# Fitting a nanobody to a phage tail protein

The starting design is a 126-residue nanobody that sits against a largely helical face of its target, a phage tail protein. The structures here are modeled, so every contact and binding effect is a prediction, not a measurement.

Target: MKNLKTALLTPSANILACQLFGANVSIRQLTLGELYDYEAKLKTLQDKNDAHATSLLGAELVLSAIVDETGAAIPAEQLPTADELLRAHANTALLDASLLVQRHSYGTLEEAQKN

Starting nanobody: QVQLQESGGGLVQPGSSLRLSCAASGFTFNAYAMHWVRQAPGKGPEWVSIISAFGINTNYATSVKGRFSISRDNPSKTLYLQMNSLRPEDSAVYYCARAEYATTFFPGDLGDLDYRGQGTQVTVSS

In silico complex, binder last:
């Protein structure tokens, strides 16, 4: 039986159909908790000047946003690893993917496009 | 109608402090990282500091680290730069700028700066 606490913790999906790395995918909005966790990990890695780990963290965040057309998780074996993404793509493709995921998650897609 | 308005500059002695403000309007302030950039006469723009959308991550140019502190107040849509122990080489026009992103994602990627205000002059001289 679903109670009020469970209902309040079950958000409506906001799924964006888009292109990442030249492929058609769907992405979800990252939760506020996920974004706070990401920023905390990023700060730690940047304080250490660990550029490779920072890039891996960013690629992992992008991958975690990818869902199927219904918003369901995609099995890990059907996605590349973060390391595989870093080896396959130029920095500009990784940057573009991260920007799209950020803009969808922070709700700034339309605002950024109008500028 | 993105607008940024800097204020708080002035003429001060070396060793003084100043607090700069940047009032933002026309965009969702708490969804973007913000920068401070400065430009001295006859020189190109110099990046000073960044703060992430949530204010959790900050970083500084080596020339100001330990002396300057960036902060933001998202409810009032205001960005700040606290400048302590000012030196003559800090003399410049200071601009705030909106990043394209909420937080930087990859090393060395500051992105393009979308907007800059008119700036506020800081002059440090004896």
């Amino acid at each position: 039986m679903k109670n009020l606490k469970t209902a309040l913790l079950t958000p409506s999906a906001n799924i964006l159909a888009c292109q990442l790395f030249g492929a058609n995918v769907s992405i979800r909005q990252l939760t506020l908790g996920e974004l706070y966790d990401y920023e905390a990990k990023l700060k730690t890695l940047q304080d250490k000047n660990d550029a490779h780990a920072t890039s891996l963290l960013g690629a992992e965040l992008v991958l975690s946003a990818i869902v199927d057309e219904t918003g369901a998780a995609i099995p890990a074996e059907q996605l590349p690893t973060a390391d595989e993404l870093l080896r396959a793509h130029a920095n500009t493709a990784l940057l573009d993917a991260s920007l799209l995921v950020q803009r969808h998650s922070y709700g700034t897609l339309e605002e950024a496009q109008k500028n | 109608q993105v607008q940024l308005q800097e204020s708080g500059g002035g003429l001060v002695q070396p060793g003084s402090s100043l607090r700069l403000s940047c009032a933002a309007s026309g965009f969702t302030f708490n969804a973007y990282a913000m920068h401070w950039v400065r430009q001295a006469p006859g020189k190109g723009p110099e990046w000073v500091s960044i703060i992430s959308a949530f204010g959790i991550n900050t970083n500084y140019a080596t020339s100001v680290k330990g002396r300057f502190s960036i902060s933001r107040d998202n409810p009032s849509k205001t960005l700040y730069l606290q400048m302590n122990s000012l030196r003559p080489e800090d003399s410049a026009v200071y601009y705030c700028a909106r990043a394209e992103y909420a937080t930087t994602f990859f090393p060395g990627d500051l992105g393009d700066l979308d907007y800059r205000g008119q700036g506020t002059q800081v002059t440090v001289s004896s």

Numbering runs sequentially along each chain, with no antibody scheme. In CDR1, T28 and Y32 hydrogen-bond to target E111. CDR2 gathers around target E39, while CDR3 hydrogen-bonds to target Q102 and lays aromatic rings on the neighboring helical surface. Each mutant is built on the best design so far, called the working design.

## 1. Y32Q and S52K

Y32 in CDR1 rests on target T108 and hydrogen-bonds to E111, while S52 in CDR2 bonds to target E39. Carrying both substitutions, the nanobody is predicted to be a far weaker binder than the start. No reliable pose emerges. Losing the tyrosine's packing may matter, but either change could be responsible.

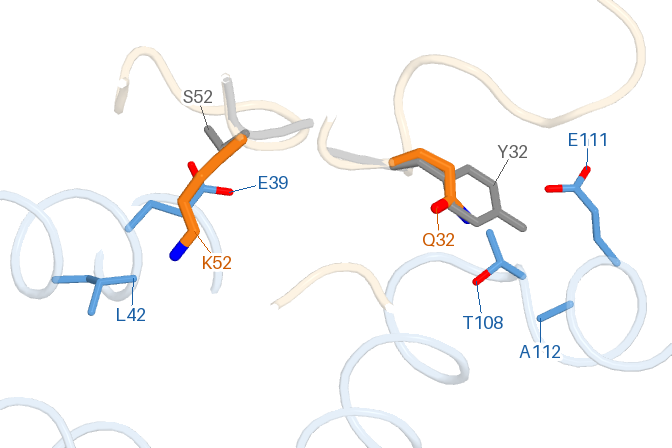
Y32Q and S52K are laid onto the earlier pose, with old side chains gray, new ones orange, and target residues including E39, T108 and E111 blue. Each close-up shows one of several predicted models, with close polar atoms joined by dashes; the discussion ignores those that don't recur across predictions.

## 2. A31L

The methyl group of A31, in CDR1, lies against target Y106. Introducing leucine is expected to lower binding sharply. The mutant cannot be placed with confidence, which suggests that leucine is too bulky for this spot.

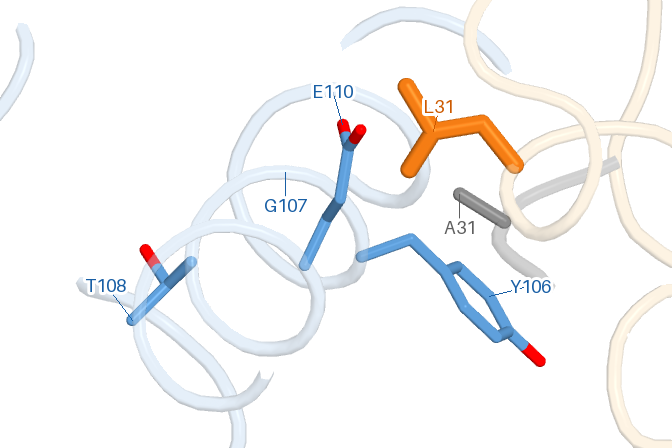
A31L is shown beside target Y106, G107 and T108.

## 3. D109Y

D109 in CDR3 has no consistent partner on the target. The computed affinity with tyrosine roughly equals that of the working design. The new ring reaches target L95, but the added contact brings no evident benefit, and D109 stays.

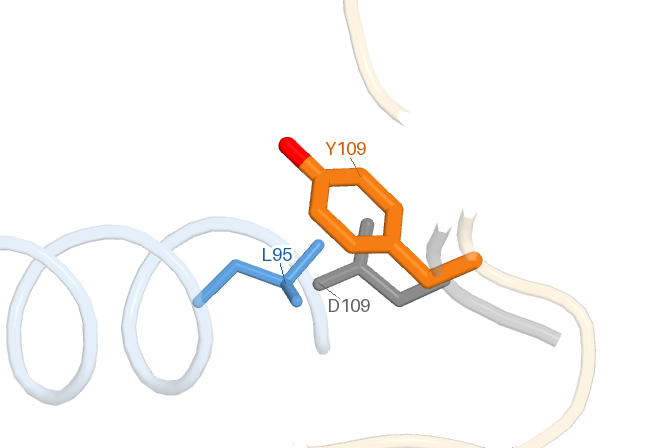
D109Y appears with target L95.

## 4. S52N and P107T

S52 hydrogen-bonds to target E39, whereas P107 in CDR3 makes no lasting contact. With this pair, the nanobody is predicted to bind far more weakly. Its placement is uncertain. Asparagine may fit poorly beside target E39, or removing the rigid proline may loosen CDR3.

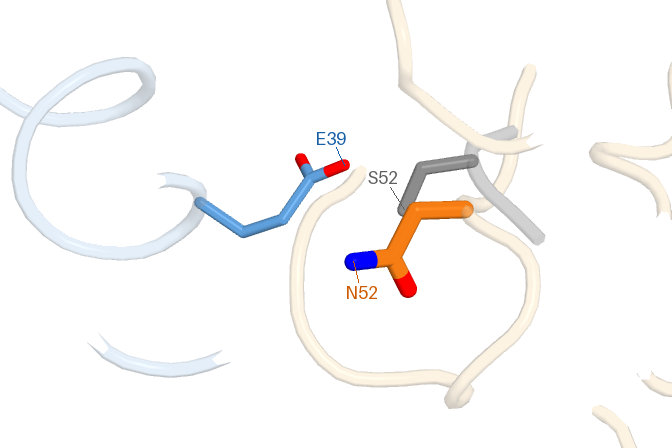
S52N is drawn next to target E39.

## 5. A31I and Y32L

These CDR1 neighbors cover target Y106 (A31) and target T108 and E111 (Y32). Introducing both substitutions is expected to lower binding. There is no dependable pose to inspect, though isoleucine adds bulk and leucine cannot make tyrosine's hydrogen bond. Why the loss is milder than with A31L alone is unclear.

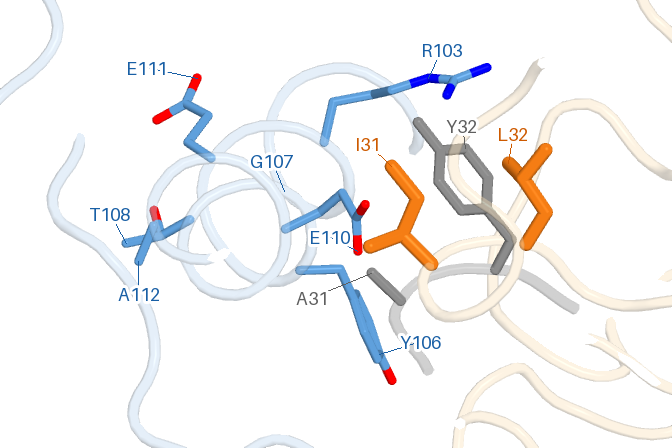
A31I and Y32L sit near target Y106, T108 and E111.

## 6. N57K and T103Y

N57 in CDR2 bonds to the backbone of target E39 and touches K43. T103 in CDR3 nestles against target Y38 and E39, with a backbone hydrogen bond to Q102. The pair's predicted affinity trails the working design's by a wide margin, and no convincing pose appears. Lysine might be repelled by target K43, or tyrosine might overfill the threonine's space.

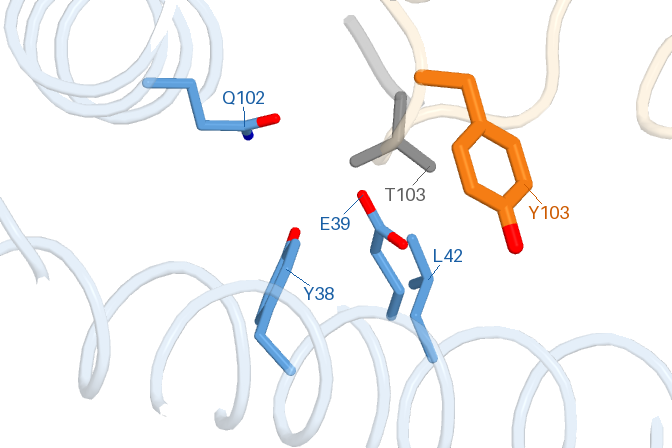
T103Y is shown among target Y38, E39, L42 and Q102.

## 7. F54M

F54 in CDR2 spreads across target L32, L35, Y36, E39 and Y106. Carrying methionine, the nanobody is predicted to bind about as well as before. M54 gives up the target leucines, while binder T104 gains a backbone bond to target Q46 and binder F105 reaches target T54. These changes may offset one another, and F54 stays.

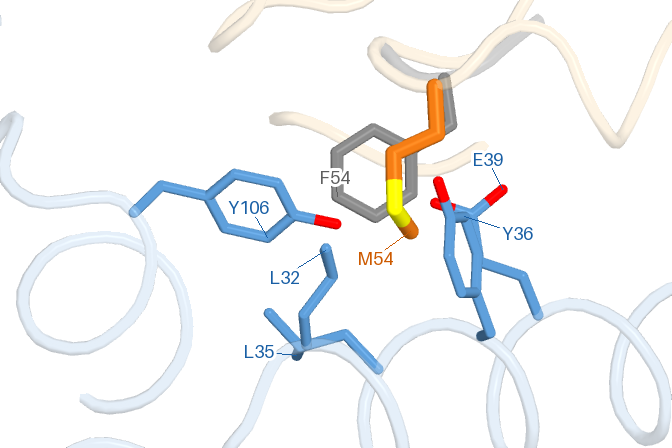
F54M faces target L32, L35, Y36, E39 and Y106.

## 8. Y32I and F106L

Y32 engages target T108 and E111, and F106 in CDR3 leans on target S55 and L95. Introducing aliphatic side chains at both is expected to reduce binding. The pose is unresolved. Every replacement of Y32 has accompanied a loss, hinting that tyrosine matters, although none is tested alone.

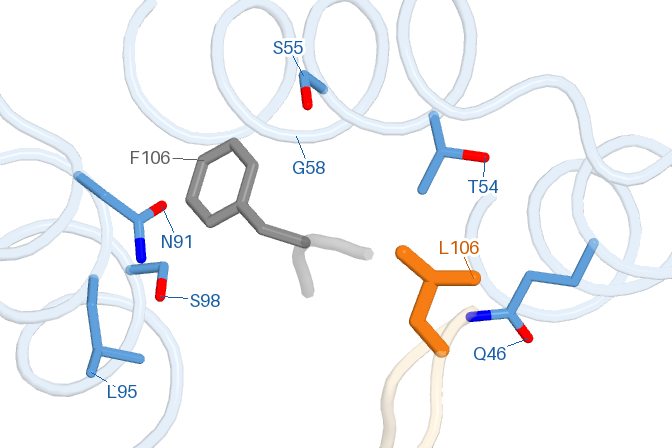
F106L is overlaid on the earlier pose near target S55, N91 and L95.

## 9. N57A and T103S

N57 contacts target E39 and K43, and T103 contacts target Y38, E39 and Q102. The predicted affinity conferred by these smaller residues exceeds that of the start, making this the working design.

A57 loses the asparagine's hydrogen bond but fits against target L42 and K43. S103 keeps target Y38 and Q102 while releasing E39, which now packs against binder S52 and bonds to the backbone of binder F54. Trimming may let CDR2 settle closer, though neither substitution can take sole credit.

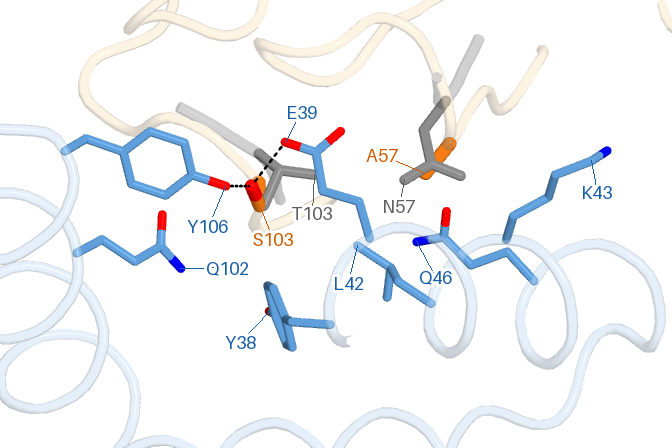
N57A and T103S appear with target Y38, E39, L42, K43 and Q102.

## 10. S52Y and Y101F

S52 touches and hydrogen-bonds to target E39, and Y101 in CDR3 lies on target L99. Carrying both substitutions, the nanobody is predicted to be a stronger binder, and both are kept.

Y52 stretches across target E39 and L42 to hydrogen-bond with Q46, while F101 retains target L99. The backbones of binder G55 and I56 now bond to target E39, although CDR2 loses contact with target Y106. Tyrosine's combination of reach, flat surface and polar tip plausibly contributes.

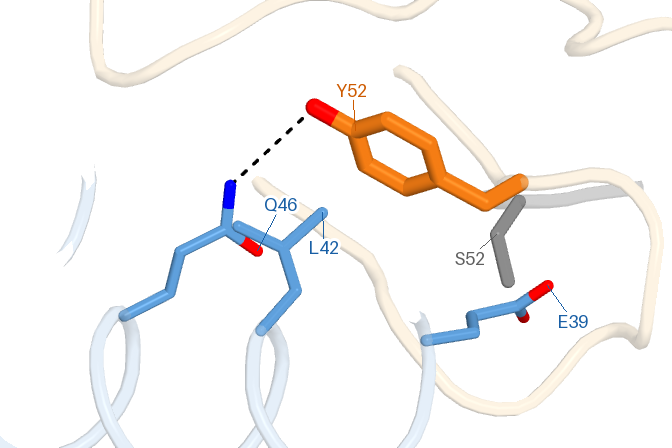
S52Y lies alongside target E39, L42 and Q46.

## 11. A53L and E100K

A53 in CDR2 makes a backbone hydrogen bond to target E39. E100 in CDR3, originally salt-bridged to target R103, now only grazes target L99, R103 and A112. Introducing this pair is expected to lower binding greatly, so it is dropped.

L53 keeps the bond and reaches target Y106, and K100 makes a backbone bond to target R103. Binder Y32 loses its packing against target T108 and A112, but the contacts do not readily explain so large a decline.

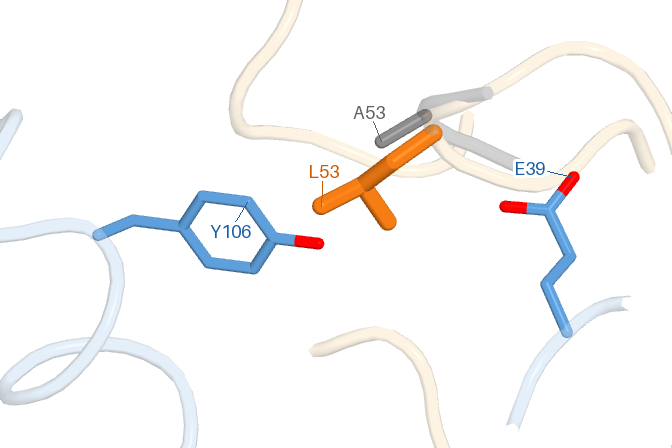
A53L is drawn with target E39 and Y106.

## 12. E100K

Here E100, which brushes target L99, R103 and A112, changes alone. The computed affinity with lysine exceeds that of the working design, and the substitution is carried forward.

K100 itself hardly meets the target. However, binder Y32 gains a hydrogen bond to target R103 and binder F105 reaches target L94, so the benefit may be indirect. The result also implicates A53L in the previous loss, at least alongside K100.

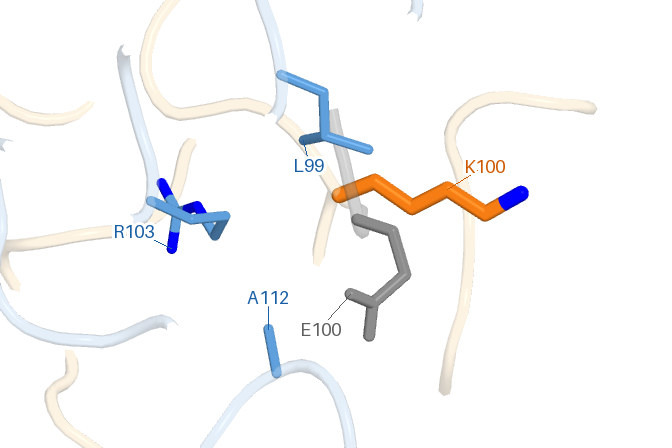
E100K is shown near target L99, R103 and A112.

## 13. Y52S and F101H

Y52 spans target E39, L42 and Q46, while F101 now covers target L95, S98 and L99. With serine and histidine there, the nanobody is predicted to be a weaker binder, so the working design stands.

S52 bonds to target E39 again but no longer reaches L42 or Q46, and H101 only skims the surface. Binder G55 and A57 also lose their backbone bonds to target E39. Reduced packing at either site could contribute.

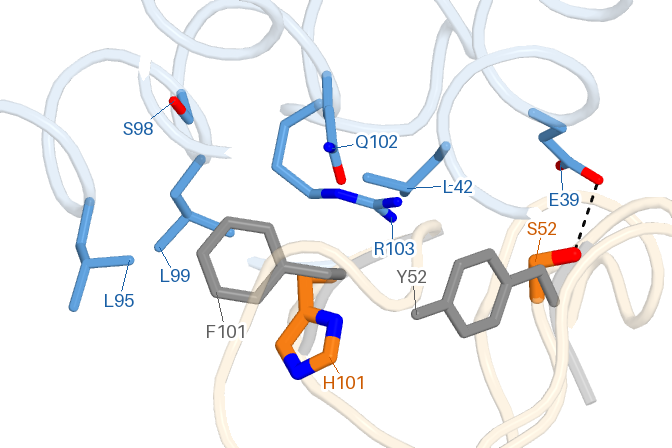
Y52S and F101H appear with target E39, L42, L95 and L99.

## 14. I56V

I56 in CDR2 rests against target Y36, E39 and A40, with a backbone bond to E39. Introducing valine is expected to leave binding essentially intact. V56 preserves those contacts, suggesting that isoleucine's extra carbon adds little. The working design keeps I56.

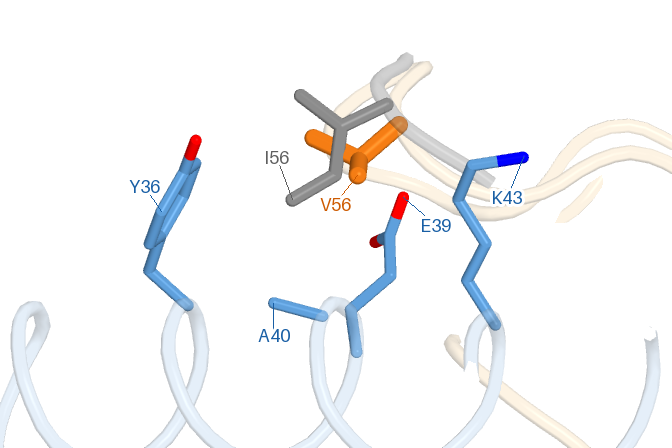
I56V sits beside target Y36, E39, A40 and K43.

## 15. I56H and F105E

I56 touches target Y36, E39 and A40. F105 in CDR3 lies among target T54, G58, L94 and L95, with a backbone bond to Q46. The pair's predicted affinity falls far below that of the working design, and no trustworthy pose results. Placing a charged glutamate in a largely nonpolar patch is a likely cost, though histidine may share the blame.

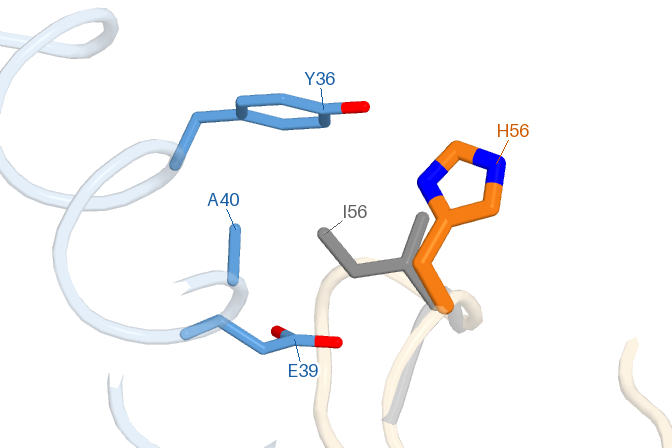
I56H is superimposed on the earlier pose beside target Y36, E39 and A40.

## What this target wants

The best design overall is mutant 12, carrying S52Y, N57A, E100K, Y101F and T103S. It has a confidently modeled interface and is predicted to bind far better than the start.

Final nanobody: QVQLQESGGGLVQPGSSLRLSCAASGFTFNAYAMHWVRQAPGKGPEWVSIIYAFGIATNYATSVKGRFSISRDNPSKTLYLQMNSLRPEDSAVYYCARAKFASTFFPGDLGDLDYRGQGTQVTVSS

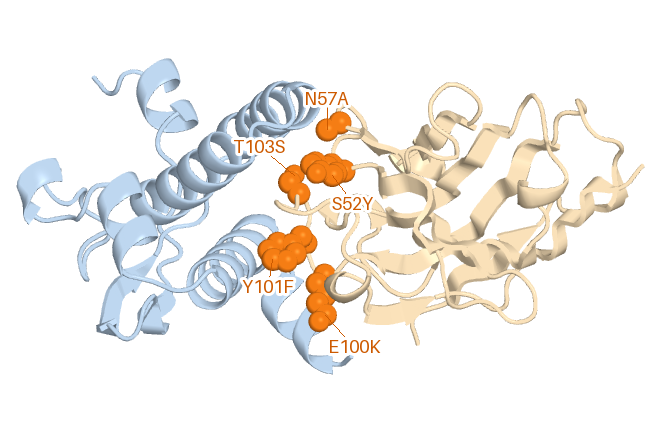
The final complex shows the target in pale blue and the binder in pale orange, with substituted side chains as orange spheres.

The predictions favor a CDR2 whose backbone, from F54 through A57, hydrogen-bonds to target E39. The best arrangement has tyrosine at binder position 52 reaching target Q46, alanines at 53 and 57, and hydrophobic side chains at 54 and 56, where methionine and valine respectively are tolerated.

In CDR3, they favor phenylalanines at 101, 105 and 106 over the nonpolar surface around target L95, a small residue at 103 with its backbone bonded to target Q102, and lysine over glutamate at 100. In CDR1, they favor keeping A31 against target Y106, with T28 and Y32 bonded to target E111.

The clearest thing to avoid is leucine's bulk at binder positions 31 and 53. Replacing binder Y32, or placing lysine or asparagine at 52, a large ring at 103 or a charge at 105, also looks unfavorable, though these warnings, like several of the preferences, rest on paired substitutions.